Mutating a nanobody against a DUF721 domain-containing protein from Thermotogota

Target sequence, possibly one domain of the protein: MKELREILDELARRNKLFLQIKSRMVLREWERIVGEHVARHTTPFINGNTLVITCDDPIWLMEISFFKDEIKRKFNDLAGIEIVKKVVLKRR

Starting nanobody (the binder), numbered sequentially like the target: QVQLVETGGGLVQPGGSLRLSCTASGFTVSSQTMTWYRQAPGKQRELVAVISSSEGRTNYTDSVRGRFTISRDNTKNMVYLQMNSLKPEDTAVYYCNVFPSFSWGQGTQVTVSS

All structures and binding outcomes here are computational predictions, and none comes from an assay.

Step 1. Q: Is predicted binding better after the binder mutations V29->I, T33->V, E55->G and G56->D, or not? A: Not. It is predicted to be far worse, so the starting design remains the template, the best design so far, on which each step builds. Of the four original residues, only T33 in CDR1 has steady contacts, lying against target F67 and E70 and hydrogen-bonding to E70. Valine lacks the hydroxyl for that bond, but the variant has no reliable bound structure, and no single mutation can be blamed.

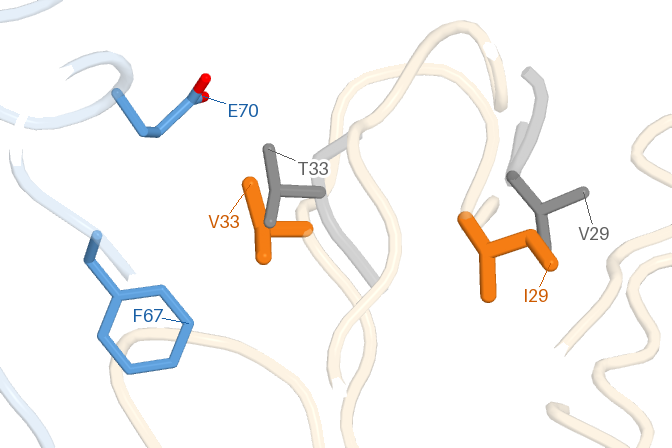
Binder mutations T33->V and V29->I with target F67 and E70, showing old side chains in gray, new ones in orange and target residues in blue. Throughout, dashed lines are the polar contacts of just the one model drawn; the text goes by what most predictions agree on, which may be fewer bonds.

Step 2. Q: How does a binder with S53->V, N59->T, F99->Y and P100->G compare with the template? A: It is predicted to underperform by a wide margin. In the template, S53 hydrogen-bonds to target E70 and R73, and N59 rests on target F66. In CDR3, F99 nestles among target V34, F67, E70, I71 and K74, while P100 meets target V34 and G35. Losing the serine hydroxyl, adding one in a largely nonpolar site and loosening the loop with glycine could each contribute.

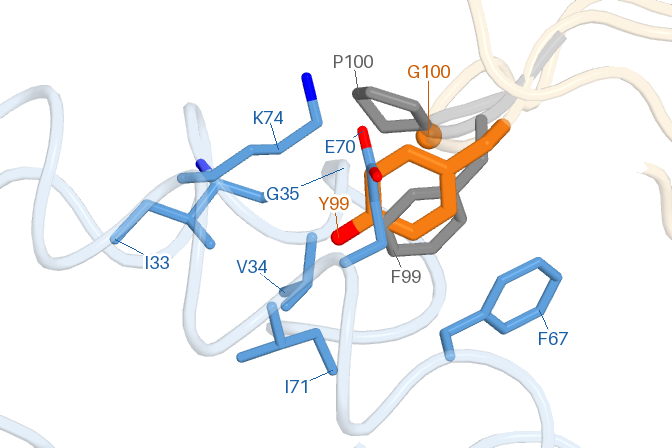
F99->Y and P100->G, laid onto the earlier design's pose, with target V34, G35, F67, E70, I71 and K74.

Step 3. Q: True or false: the variant with T33->H and P100->Y is expected to outperform the template. A: False, it is expected to bind far worse. Both mutations put aromatic rings where compact residues meet the target, T33 at target F67 and E70, and P100 at target V34 and G35. Crowding is a plausible cause, though there is no dependable pose to confirm it.

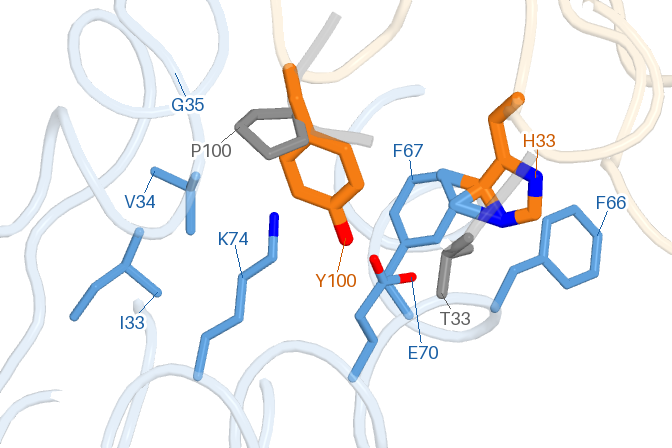
P100->Y and T33->H with target V34, G35, F67 and E70.

Step 4. Q: Does F102->Y make the binder bind better in the model? A: Yes, predicted binding goes up, and this variant becomes the template. F102 in CDR3 has no steady contact, whereas Y102 settles against target H37 and W60. Tyrosine keeps the ring and adds only a hydroxyl, which may suit these neighbors because both are aromatic yet carry polar nitrogen atoms.

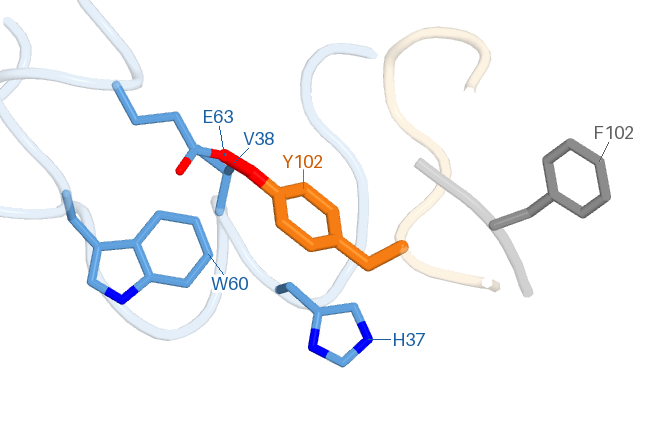
F102->Y, with the old binder laid onto the new pose, alongside target H37, V38, W60 and E63.

Step 5. Q: Do T33->V and Y102->F damage the interface? A: Yes, binding is predicted to suffer, and the template stays. Binder V33 still touches target F67 and E70 but gives up the hydrogen bond to E70. Returning to F102 forfeits the contacts with target H37 and W60. Given step 4, that reversal could explain the decline by itself, so the effect of valine is unclear.

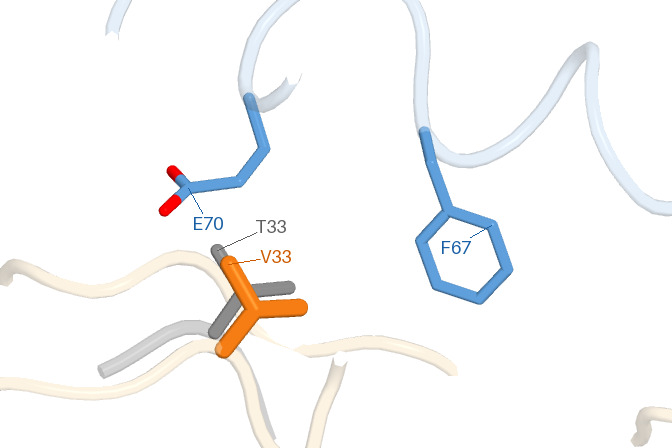
T33->V with target F67 and E70.

Step 6. Q: Is predicted binding better after S52->K and F99->R, or not? A: Not. It is computed to be far worse, with no convincing bound arrangement. Binder S52 has no steady contact in this template, but F99 sits against target F67, E70, I71 and K74. Arginine probably pays a price for bringing a charge beside the hydrophobic F67 and I71, although the long lysine may also interfere.

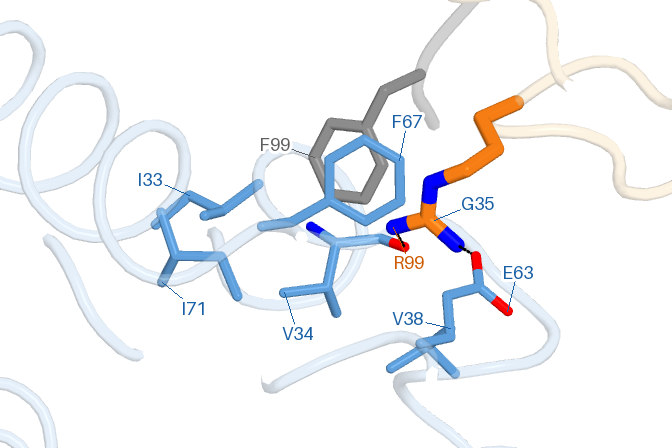
F99->R with target V34, V38, E63, F67 and I71.

Step 7. Q: How does V50->W affect the binder compared with the template? A: The variant is predicted to underperform. In CDR2, W50 keeps valine's contacts with target F66 and F67 and adds a hydrogen bond to the F66 backbone. Elsewhere on the binder, T33 leaves target F67, S53 loses its hydrogen bond to target E70, and R57 trades a salt bridge with target D69 for a place near the like-charged target R73. The large ring seems to cost its neighbors more than it gains in this setting.

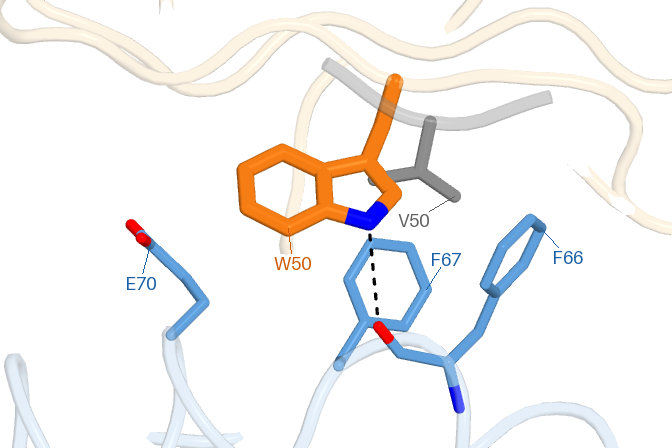
V50->W with target F66, F67 and E70.

Step 8. Q: True or false: the V50->I variant is expected to outperform the template. A: False, it is expected to bind worse. Binder I50 touches target F67 but no longer F66, and binder S53 loses its hydrogen bond to target R73. Isoleucine is only one carbon larger than valine, which suggests that shape matters here as well as hydrophobicity.

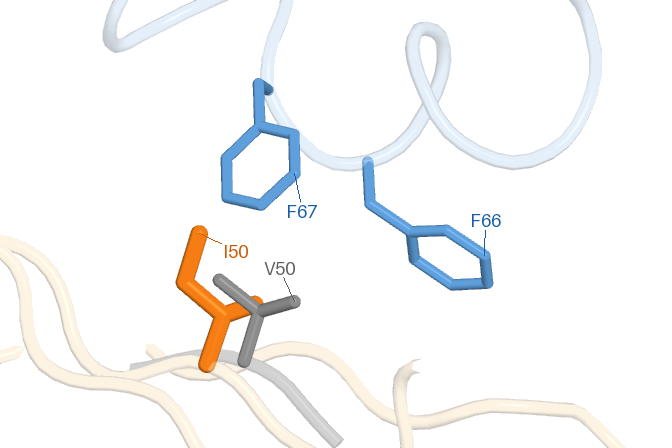
V50->I with target F66 and F67.

Step 9. Q: Does F99->I improve predicted binding? A: No, the variant is predicted to bind far worse and cannot be placed reliably on the target. This lone mutation isolates binder position 99. Isoleucine is still hydrophobic, but its shorter, branched side chain probably cannot span target F67, E70, I71 and K74 as the flat ring does.

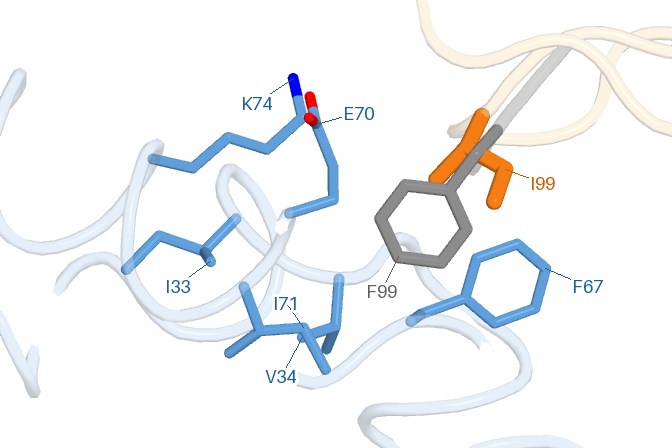
F99->I, laid onto the earlier design's pose, with target F67, E70, I71 and K74.

Step 10. Q: Do T33->V, S53->N, F99->I and Y102->M damage the interface? A: Yes, predicted binding suffers severely. The mutations alter the binder's hydrogen-bonding partners for target E70 and R73 and remove the rings facing target I71 and W60. No trustworthy pose emerges. F99->I is harmful enough alone to account for this, so little can be learned about the others.

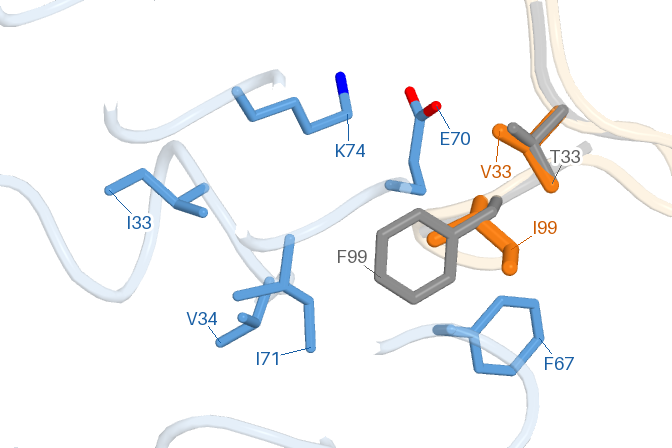
F99->I and T33->V, laid onto the earlier design's pose, with target F67, E70, I71 and K74.

Step 11. Q: Is predicted binding better after S31->T, or not? A: Not better; it is predicted to be about the same, and the template keeps S31. This CDR1 serine only grazes target R73, and threonine makes no steady contact. A conservative mutation at the rim probably has little to gain or lose.

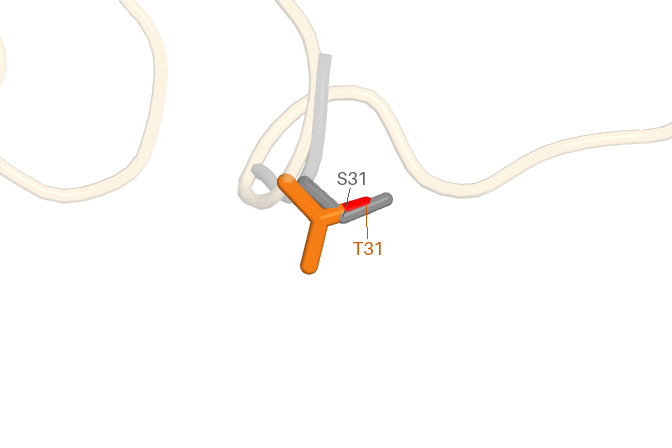
S31->T, with no target residue close enough to be drawn.

Step 12. Q: How does the F99->H variant compare with the template? A: Its modelled binding falls far short, and its placement is uncertain. Histidine offers a ring to the site formed by target F67, E70, I71 and K74, but one smaller and more polar than phenylalanine's. Aromatic character alone appears insufficient at binder position 99.

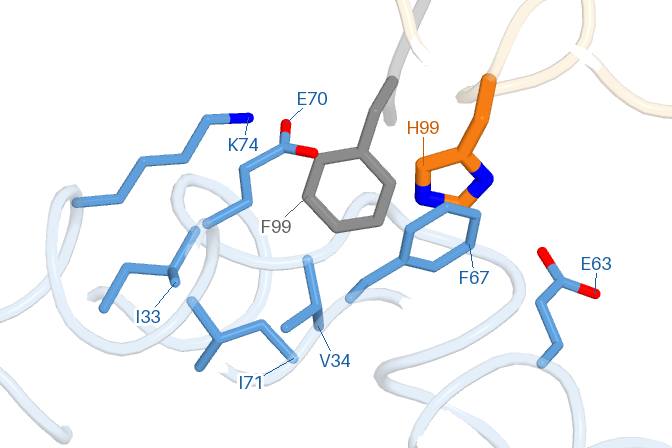
F99->H with target F67, E70, I71 and K74.

Step 13. Q: True or false: the variant with T33->V, V50->W, E55->D and F99->W is expected to outperform the template. A: True, it is expected to bind better, and all four mutations enter the template. Binder W99 keeps the contacts with target F67, E70, I71 and K74, and its broader ring may fill that site more fully. Binder V33 touches target F67 and E70 without the hydrogen bond, W50 covers target F66 and F67, and D55, like E55, has no steady partner. Elsewhere on the binder, the S53 backbone gains a hydrogen bond to target E70, T61 replaces N59 against target F66, Y102 reaches target V38, and R57 loses its salt bridge to target D69. No one mutation can take the credit, but the contrast with step 7 suggests that the value of W50 depends on its neighbors.

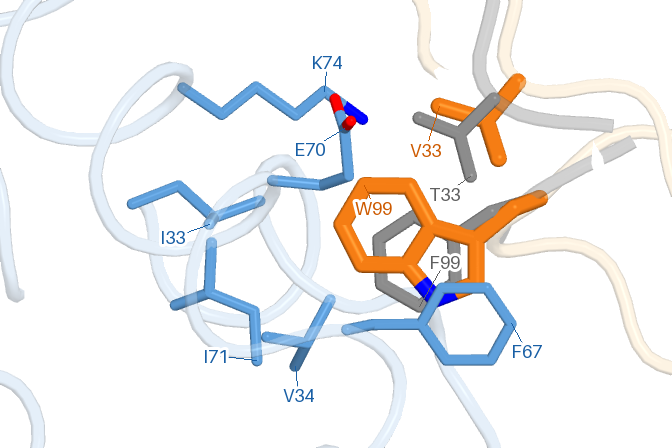
F99->W and T33->V with target F67, E70, I71 and K74.

Step 14. Q: Do V33->Y and P100->A make the binder bind better in the model? A: No, predicted binding drops steeply, leaving no reliable pose. Tyrosine may be too bulky where binder V33 meets target F67 and E70. Alanine removes the proline ring that touches target V34 and G35 and probably stiffens CDR3. As in step 3, these positions change together, so their effects cannot be separated.

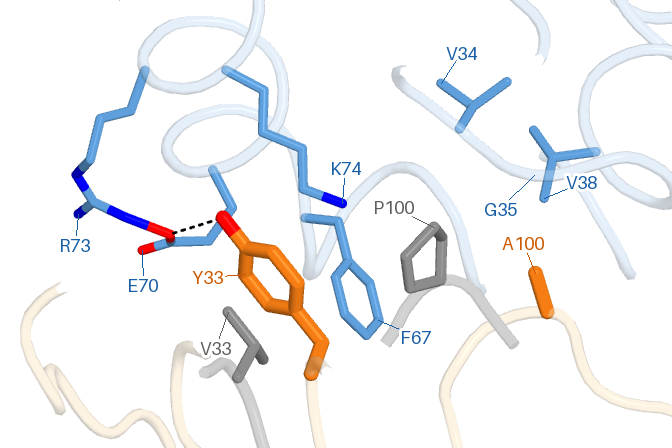
V33->Y and P100->A with target V34, G35, F67 and E70.

Step 15. Q: Do S54->P and G56->D damage the interface? A: No, they are predicted to benefit binding, and both join the template. Their own contacts do not explain it: binder P54 only brushes target R73, which S54 rests against, and position 56 has no steady contact before or after. Nearby, binder D55 gains a salt bridge to target R73 and W50 a hydrogen bond to target E70. In exchange, binder V33 leaves target F67, S53 loses its hydrogen bonding to target E70, and R57 approaches the like-charged target R73. Adding proline and removing glycine both restrict the backbone, so the pair may hold CDR2 in a more favorable shape.

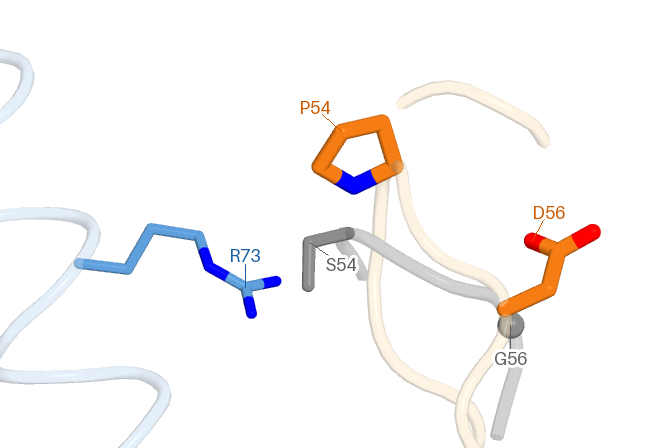
S54->P and G56->D with target R73.

Step 16. Q: Is predicted binding better after W50->S, S52->H, D55->Q and P100->Y, or not? A: Not. It is predicted to be far worse, and the template stays. Serine removes the ring covering target F66 and F67, and binder W50 and S52 are both hydrogen-bonding partners of target E70. Neutral glutamine cannot keep the salt bridge to target R73, and tyrosine replaces the proline at target V34 and G35. Any of these could matter, and the variant has no credible pose to examine.

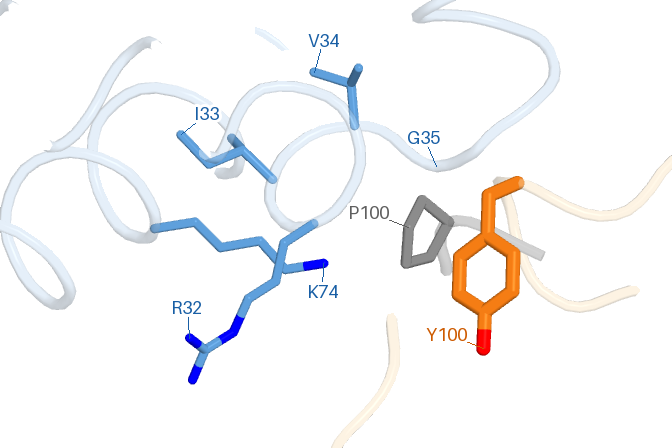
P100->Y with target R32, I33, V34, G35 and K74.

The best design overall comes from step 15 and is predicted to bind far better than the start, with a confidently modelled interface. It carries T33->V, V50->W, S54->P, E55->D, G56->D, F99->W and F102->Y.

Final sequence: QVQLVETGGGLVQPGGSLRLSCTASGFTVSSQVMTWYRQAPGKQRELVAWISSPDDRTNYTDSVRGRFTISRDNTKNMVYLQMNSLKPEDTAVYYCNVWPSYSWGQGTQVTVSS

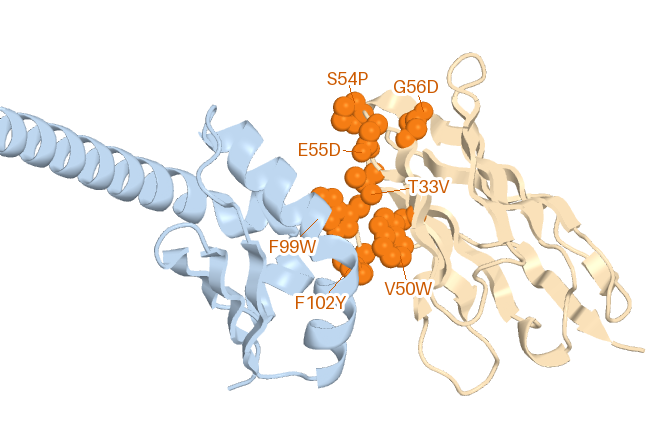
The whole final complex, with the target pale blue, the binder pale orange and side chains that differ from the start as orange spheres.

Against this target, the predictions favor large hydrophobic rings along the helix bearing target F66, F67, E70 and I71. Binder position 99 is the clearest case, with phenylalanine or tryptophan in every template. Binder W50, L47 and T61 cover target F66, while W50, L47 and T35 meet target F67. Tyrosine is preferred to phenylalanine at binder position 102, where it finally lies against target H37, V38 and W60 and joins binder Y37 in hydrogen-bonding to target E63.

The predictions also favor polar partners in CDR2 for that helix's charged residues. In the final design, binder W50 and S52 hydrogen-bond to target E70, the S53 backbone and acidic D55 engage target R73, and R57 again forms a salt bridge with target D69. Binder P54 and D56 seem to help indirectly, as a pair.

The mutations to avoid, by these predictions, are smaller or more polar side chains at binder position 99 and enlarging position 50 on its own. A compact threonine or valine at 33 and proline at 100 also look safest: every variant with a ring at 33 or without P100 fares far worse, though neither change is tested alone.